Scientist: The target is an antibiotic biosynthesis monooxygenase from Terriglobia: MYGLIAKLTAVSGLRDELIKILEEGTRNMPGCRSYIVAKDAAEVNVVWVTEIWDSEASHQASLSLPAVKDAVGQAKPLVAGFERVAVTNPVGGVGFPSSD

The starting nanobody, numbered sequentially, is: QVQLVESGGGSVQAGGSLRLSCVASGDISSIGVMGWFRQAPGKEREGVAALILEIDLAYYADSVKGRFTVSLDNAKNTVYLQMNSLKPEDTALYYCAAQNKERISIKLTPKYDYWGQGTQVTVSA

Computed backbone of the complex, before any changes:
């Protein structure tokens, strides 16, 4: 499995709008096992996204999906910062999407 | 291994325009960010612009917003910096830099993985 941890900084005051776009644009992505959007507890403009994919290839393919491209286009003016904090190989845990 | 080669520097009068190019070669599929930095004589190197390649997201220093535009030509593995309304304070050695896609940050700090040798831009009053 292929895991991603990203930190996004929203333009001041636009975090909730950014979250809405991210949630709506990522509903149907083949090979995505988990896509979790979270508010940072201390930084009011910071959003965390934690993803689990079947493979790096399934993640790469998702960037070409019409819904994802549209969401990225809508999100761009709302994003003041972006950081891919880690690439991981998820192995398990409670709530882990472990089924074949 | 990634190699970066800048070009397009030169001399121009204030108010003029230049376009810098940065050609990437080598393991270019591993690159996640390409950015531009500059260093004027006697000053610290500062970030100018960065582009997150997979989502085409650009970030600019406040001093260049509205005047400079970063863009990508995927077919040529080339990132451009279009510099308009140039000012004497834009005079610097301009560097292209790149980050691996495993750890991406658009913060303008010296944690970029690859650097070019630089191209000189001189803006006369």
């Amino acid at each position: 499995m292929y895991g991603l941890i990203a930190k996004l900084t929203a333009v001041s005051g636009l975090r909730d709008e950014l979250i809405k776009i991210l949630e709506e644009g990522t509903r149907n992505m083949p090979g995505c096992r988990s896509y979790i959007v979270a508010k940072d507890a201390a930084e009011v403009n910071v959003v965390w996204v934690t993803e689990i994919w079947d493979s790096e290839a399934s993640h790469q393919a998702s960037l070409s999906l019409p819904a994802v491209k549209d969401a990225v286009g809508q999100a761009k003016p709302l994003v003041a910062g972006f950081e891919r904090v880690a690439v991981t190989n998820p192995v398990g845990g409670v709530g882990f999407p472990s089924s074949d | 291994q990634v190699q970066l080669v800048e070009s397009g520097g030169g001399s121009v009068q204030a108010g003029g325009s230049l376009r810098l190019s940065c050609v990437a070669s080598g393991d270019i599929s591993s690159i996640g960010v390409m950015g531009w930095f500059r260093q004027a004589p006697g000053k610290e190197r500062e970030g100018v612009a960065a582009l997150i390649l997979e989502i085409d997201l650009a970030y600019y220093a406040d001093s260049v917003k509205g005047r400079f535009t970063v863009s990508l030509d995927n077919a040529k593995n080339t990132v451009y910096l279009q510099m308009n309304s140039l000012k004497p304070e834009d005079t610097a050695l301009y560097y292209c830099a790149a980050q691996n896609k495993e750890r991406i940050s658009i913060k303008l700090t010296p944690k970029y993985d690859y650097w070019g040798q630089g191209t000189q831009v001189t803006v006369s009053a």

Colleague: Every structure and binding outcome here is a prediction from modelled complexes, not a measurement.

Scientist: What does p.Glu54Asn do in the binder's CDR2?

Colleague: It is expected to hurt badly. Glu54 rests against the target's Leu63 and forms a salt bridge with its Arg84. Asparagine is shorter and uncharged, so it probably cannot replace that pairing, and the candidate has no reliable pose. The starting design remains the template, our best so far.

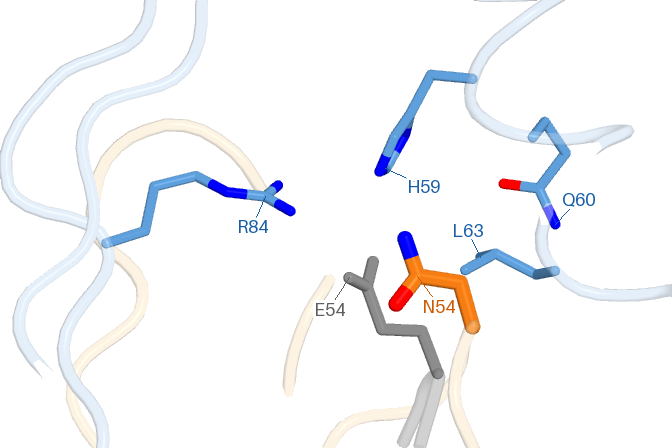
The p.Glu54Asn replacement, with the old side chain gray, the new one orange, and target His59, Gln60, Leu63 and Arg84 blue. These views use one predicted model apiece and draw its polar contacts as dashes; the discussion ignores those that don't recur across predictions.

Scientist: And p.Ile104His with p.Ser105Ile, in CDR3?

Colleague: That pair is predicted to be strongly deleterious, so the template stays. Ile104 lies against Phe82 and Arg84 on a target strand and bonds to Arg84 backbone to backbone, while Ser105 only grazes target Phe82 and Glu83. A polar histidine may suit that spot poorly, but the candidate's placement is too uncertain to tell.

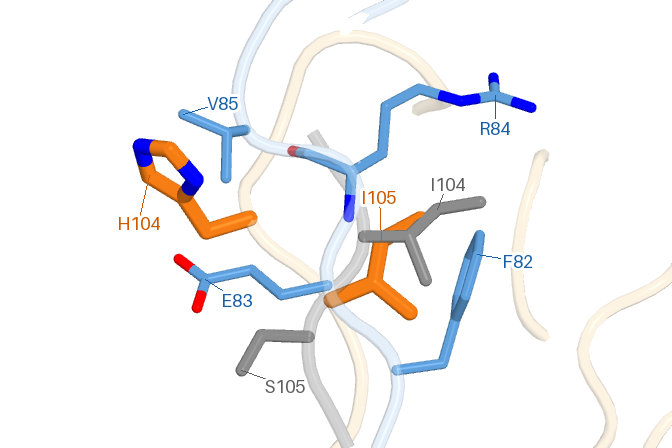
Replacements p.Ile104His and p.Ser105Ile beside target Phe82, Glu83, Arg84 and Val85.

Scientist: How about p.Leu57Tyr in CDR2 with p.Lys101Asp in CDR3?

Colleague: By the model, this candidate is less likely to bind, and it is set aside. Leu57 sits against target Lys76 and Val79. Lys101 makes a salt bridge with target Glu56, and its backbone bonds to Arg84. Aspartate could repel that glutamate and tyrosine could crowd the site, though no dependable pose shows either.

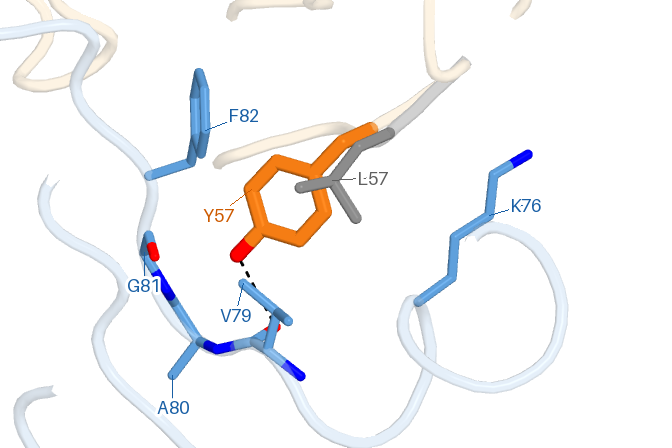
The p.Leu57Tyr replacement near target Lys76, Val79 and Phe82.

Scientist: What about p.Glu54Ser with p.Arg103Trp?

Colleague: Together they are expected to hurt a great deal, and neither is kept. Serine gives up the charge facing target Arg84, while tryptophan adds bulk where Arg103 only brushes that residue. The binder's position becomes uncertain, and the lost salt bridge is a plausible cause.

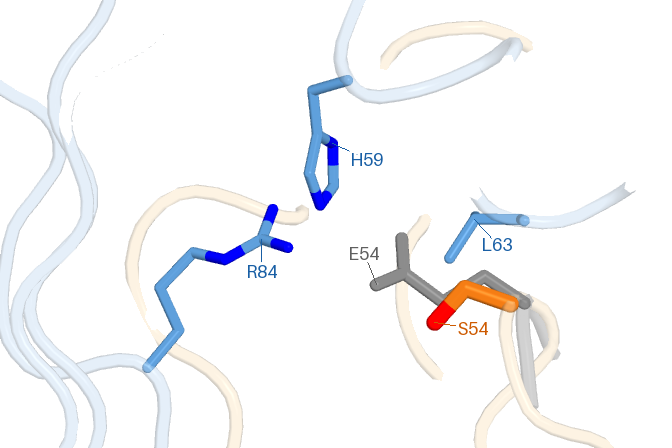
The p.Glu54Ser replacement with target His59, Leu63 and Arg84.

Scientist: Where do p.Ile52Val and p.Ile106Glu leave us?

Colleague: They are predicted to be neutral, so the template stands. In CDR2, valine still meets target Phe82. In CDR3, Glu106 loses isoleucine's contact with target Gly81 and its backbone bond to Phe82, and binder Ile55 loses its bond to Lys76. Other gains may compensate: binder Glu54 hydrogen-bonds to target His59, Asp56 leans on Lys76, and Leu57 reaches Gly81.

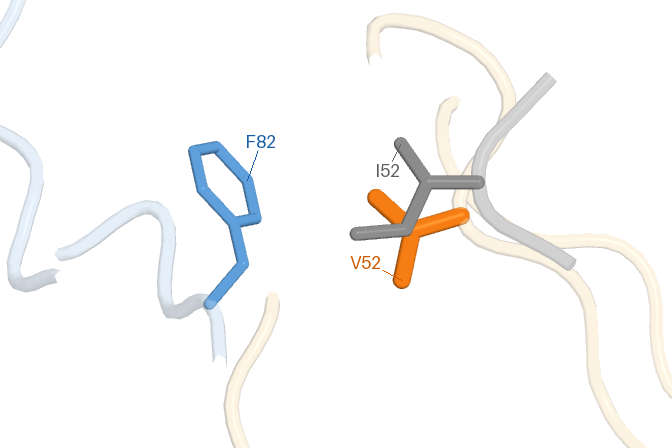
The p.Ile52Val replacement next to target Phe82.

Scientist: And p.Ile104His alone?

Colleague: It is predicted to be deleterious and is dropped. With no trustworthy pose, I can only infer that histidine's polar ring fits against target Phe82 and Arg84 less well than isoleucine. The setback is smaller than with p.Ser105Ile included, suggesting that replacement adds harm of its own.

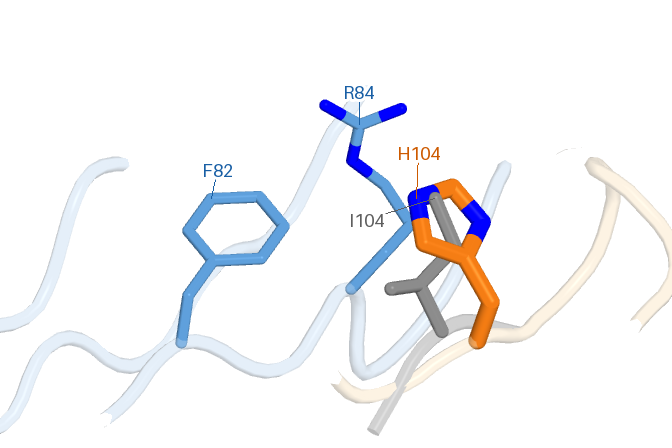
The p.Ile104His replacement alongside target Phe82 and Arg84.

Scientist: What happens with p.Glu54Tyr and p.Ile55Thr?

Colleague: The model makes this candidate far less likely to bind and cannot place it with confidence. Tyrosine removes the charge paired with target Arg84. Ile55 touches Val72 and bonds through its backbone to Lys76, both on a target helix, and threonine offers less nonpolar surface there. Either could matter, and neither carries forward.

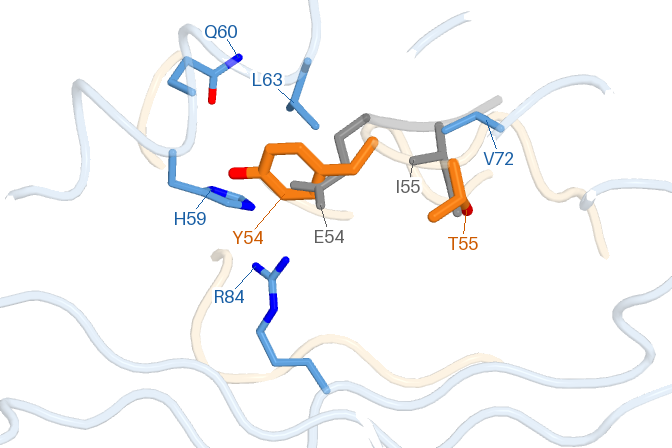
Replacements p.Glu54Tyr and p.Ile55Thr among target His59, Leu63, Val72 and Arg84.

Scientist: How do p.Leu57Asp and p.Arg103His fare?

Colleague: They are expected to hurt severely, leaving the template unchanged. Aspartate might seem a partner for target Lys76, but leucine offers a nonpolar surface to that lysine and Val79, where burying a charge could be costly. Histidine replaces only a glancing contact with target Arg84. No settled pose emerges to test this reading.

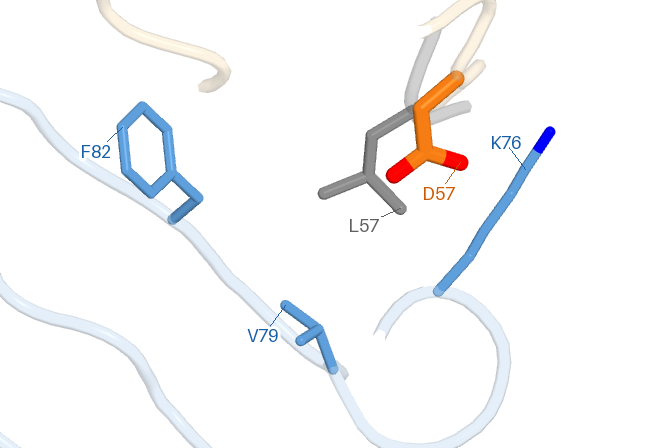
The p.Leu57Asp replacement facing target Lys76, Val79 and Phe82.

Scientist: And p.Leu57Ile with p.Lys101Met?

Colleague: The prediction is deleterious, with no clear placement, so both are discarded. Isoleucine stays nonpolar but branches nearer the backbone, which may alter the fit against target Lys76 and Val79. Methionine resembles lysine in length but cannot form the salt bridge with target Glu56.

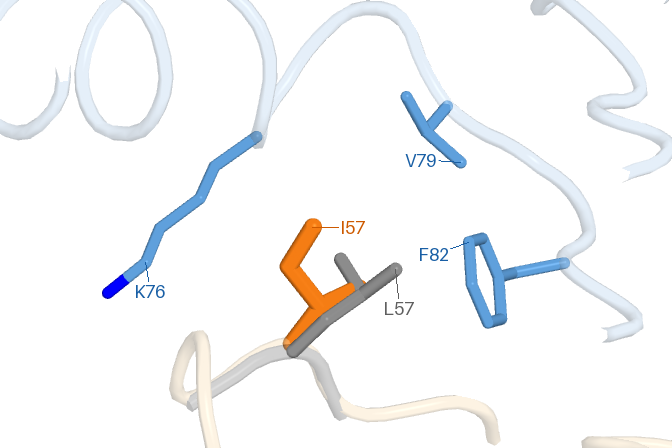
The p.Leu57Ile replacement by target Lys76, Val79 and Phe82.

Scientist: What comes of p.Leu57Gln with p.Ser105Lys?

Colleague: This candidate is much less likely to bind, by the model, and the template holds. Glutamine puts a polar amide where leucine meets target Lys76 and Val79. Lysine could in principle pair with target Glu83, which Ser105 skims, but the pose is too doubtful to support that.

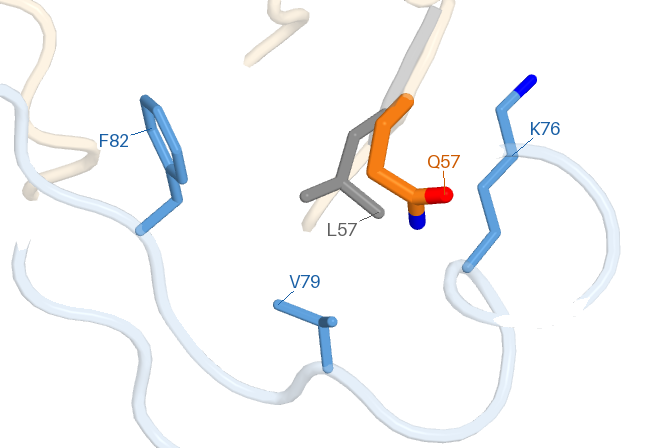
The p.Leu57Gln variant laid onto the earlier design's pose, with target Lys76, Val79 and Phe82.

Scientist: Suppose p.Glu54Asn comes with p.Lys101Arg?

Colleague: That is predicted to be highly deleterious and is not adopted. Arginine keeps a positive charge for target Glu56, but asparagine removes the acid facing Arg84, and the pose is unreliable. Since p.Glu54Asn alone also does great harm, this says little about arginine.

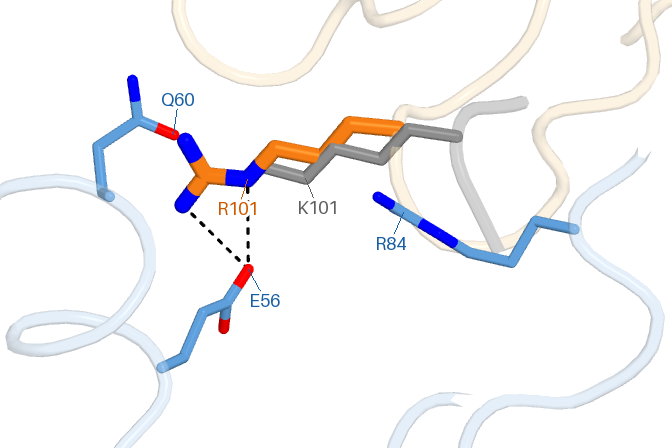
The p.Lys101Arg replacement near target Glu56, Gln60 and Arg84.

Scientist: What about p.Ile55Phe with p.Glu102Leu?

Colleague: They are expected to help, and this candidate becomes the template. Phe55 keeps the contact with target Val72 and the backbone bond to Lys76, and also reaches Phe82. In CDR3, Leu102 meets target Val87 as glutamate does, but is a more natural nonpolar partner. Binder Leu57 loses touch with target Val79. Better hydrophobic packing may explain the gain, though neither replacement can take the credit alone.

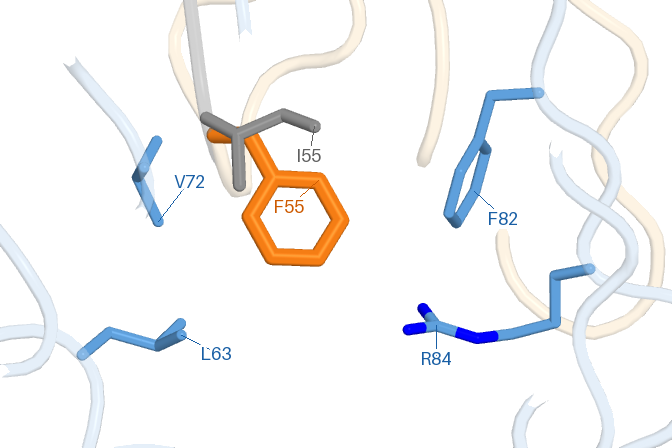
The p.Ile55Phe replacement amid target Leu63, Val72, Phe82 and Arg84.

Scientist: From there, what do p.Glu54Gln and p.Leu102Val do?

Colleague: They are expected to hurt, so Glu54 and Leu102 stay. Glutamine still touches target Leu63, but the salt bridge with Arg84 becomes a hydrogen bond, and a bond this template makes to His59 disappears. Valine still meets target Val87, and binder Lys101 regains its backbone bond to Arg84. The pattern points to the charge at 54, although the smaller valine may contribute.

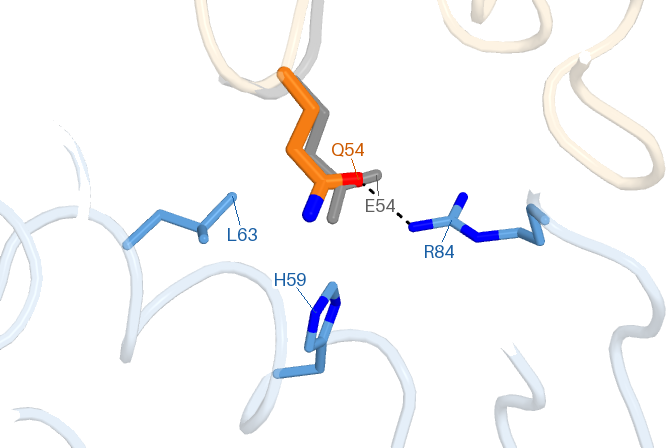
The p.Glu54Gln replacement with target His59, Leu63 and Arg84.

Scientist: And p.Leu57Ala with p.Arg103Ile?

Colleague: By the model, that candidate is less likely to bind, and we keep the template. Alanine still touches target Lys76, while binder Asp56 loses its salt bridge to it. Isoleucine, like arginine, only skirts target Arg84 and Val85, now brushing Ala86 too. Alanine's smaller surface may be a cost, but the causes cannot be separated.

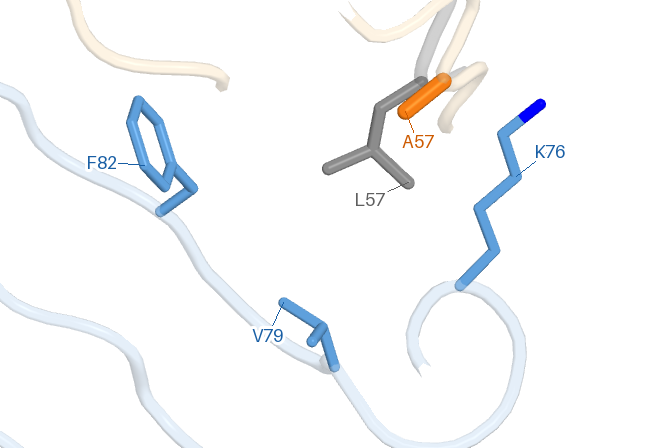
The p.Leu57Ala replacement beside target Lys76, Val79 and Phe82.

Scientist: What does p.Ile104Phe do?

Colleague: It is predicted to be strongly beneficial and joins the template. Phenylalanine keeps the contacts with target Phe82 and Arg84 and the backbone pairing with Arg84, while binder Ser105 now settles against target Glu83. As the only replacement, it earns the credit. Its broad nonpolar ring probably covers this surface better than isoleucine, without histidine's polar nitrogens.

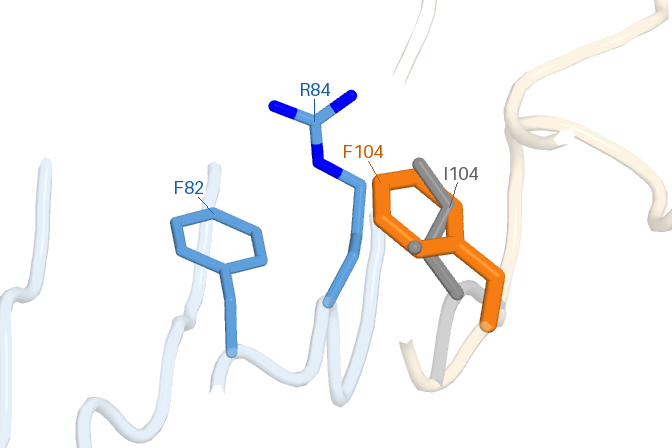
The p.Ile104Phe replacement against target Phe82 and Arg84.

Scientist: How about p.Phe55Ile with p.Asp56Glu in CDR2?

Colleague: The pair is expected to help, giving a new template. Back as isoleucine, position 55 loses its contacts with target Val72 and Phe82. The binder's new Glu56 lacks aspartate's salt bridge to target Lys76, though both positions keep their backbone bonds to it. Binder Leu57 reaches target Phe82 and Lys101 bonds to Arg84, while Ser105 eases off Glu83. With such mixed changes, the contacts do not clearly explain the gain.

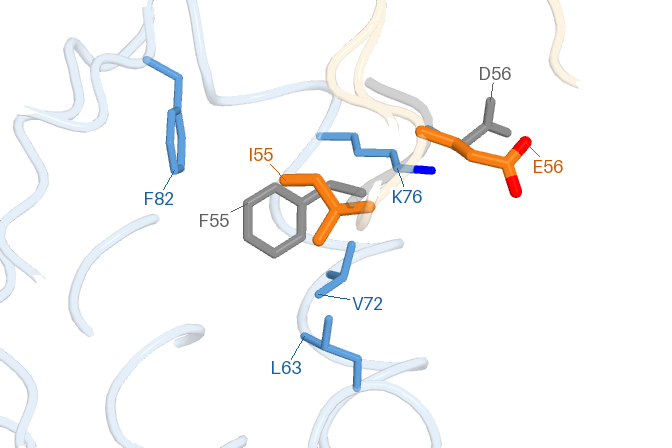
Replacements p.Phe55Ile and p.Asp56Glu near target Leu63, Val72, Lys76 and Phe82.

Scientist: And p.Leu102Asn with p.Phe104Lys?

Colleague: They are predicted to be very deleterious and are rejected. Asn102 hardly reaches target Val87. Lys104 trades the Phe82 and Arg84 contacts, backbone pairing included, for target Val85 and a salt bridge with Glu83. The binder shifts: Glu54 leaves target Leu63, and Ile55 and Leu57 leave Lys76. Ile55 now touches target Phe82, Leu57 meets Gly81, and binder Tyr59 bonds to Phe82's backbone. These additions apparently cannot make up for the lost nonpolar fit and strand pairing.

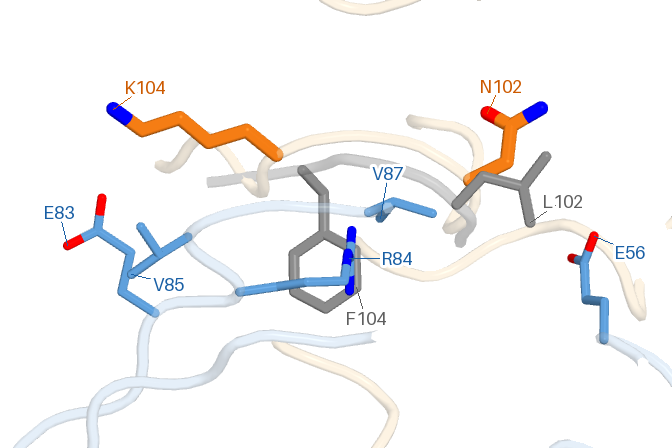
Replacements p.Phe104Lys and p.Leu102Asn, with the old binder laid onto the new pose, near target Glu83, Arg84, Val85 and Val87.

Scientist: Which design comes out best overall?

Colleague: The template carrying p.Asp56Glu, p.Glu102Leu and p.Ile104Phe, with position 55 back at isoleucine. By the model, it is far more likely to bind than the start, and its interface is confidently predicted. Its sequence is: QVQLVESGGGSVQAGGSLRLSCVASGDISSIGVMGWFRQAPGKEREGVAALILEIELAYYADSVKGRFTVSLDNAKNTVYLQMNSLKPEDTALYYCAAQNKLRFSIKLTPKYDYWGQGTQVTVSA

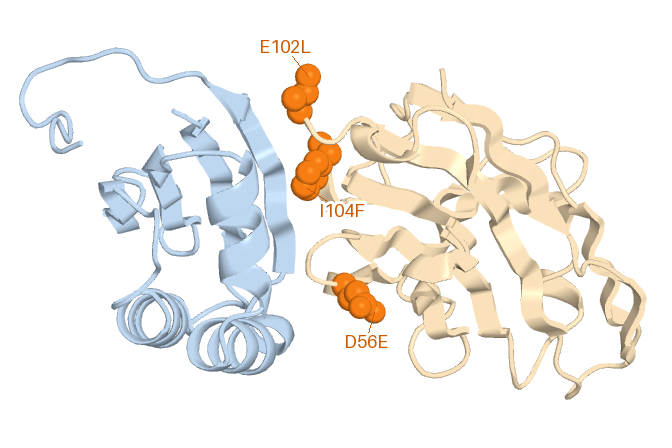
The whole final complex, with the target pale blue, the binder pale orange, and side chains that differ from the start as orange spheres.

Scientist: So what does this target want from a binder?

Colleague: The predictions favor a CDR3 lying along the target strand from Ala80 to Val87. Binder Phe104 and Ile106 pair with the backbones of Arg84 and Phe82, while Arg103 and Lys107 bond to those of Val85 and Ala80. The clearest gain is a large nonpolar ring at 104. Leucine at 102 appears to suit target Val87, and binder Ile52, Leu57 and Ile106 help surround target Phe82, although changing 52 and 106 together is tolerated.

They also favor an acid at binder position 54, facing target Arg84, and probably lysine at 101, facing target Glu56. Binder positions 55 and 56 hold target Lys76 through their backbones, with no salt bridge apparently required.

The predictions argue against removing the charge at 54 or putting histidine or lysine at 104. Replacing Leu57 or Ser105 also looks risky, though those replacements, like lysine at 104 and the changes at 101, appear only in pairs.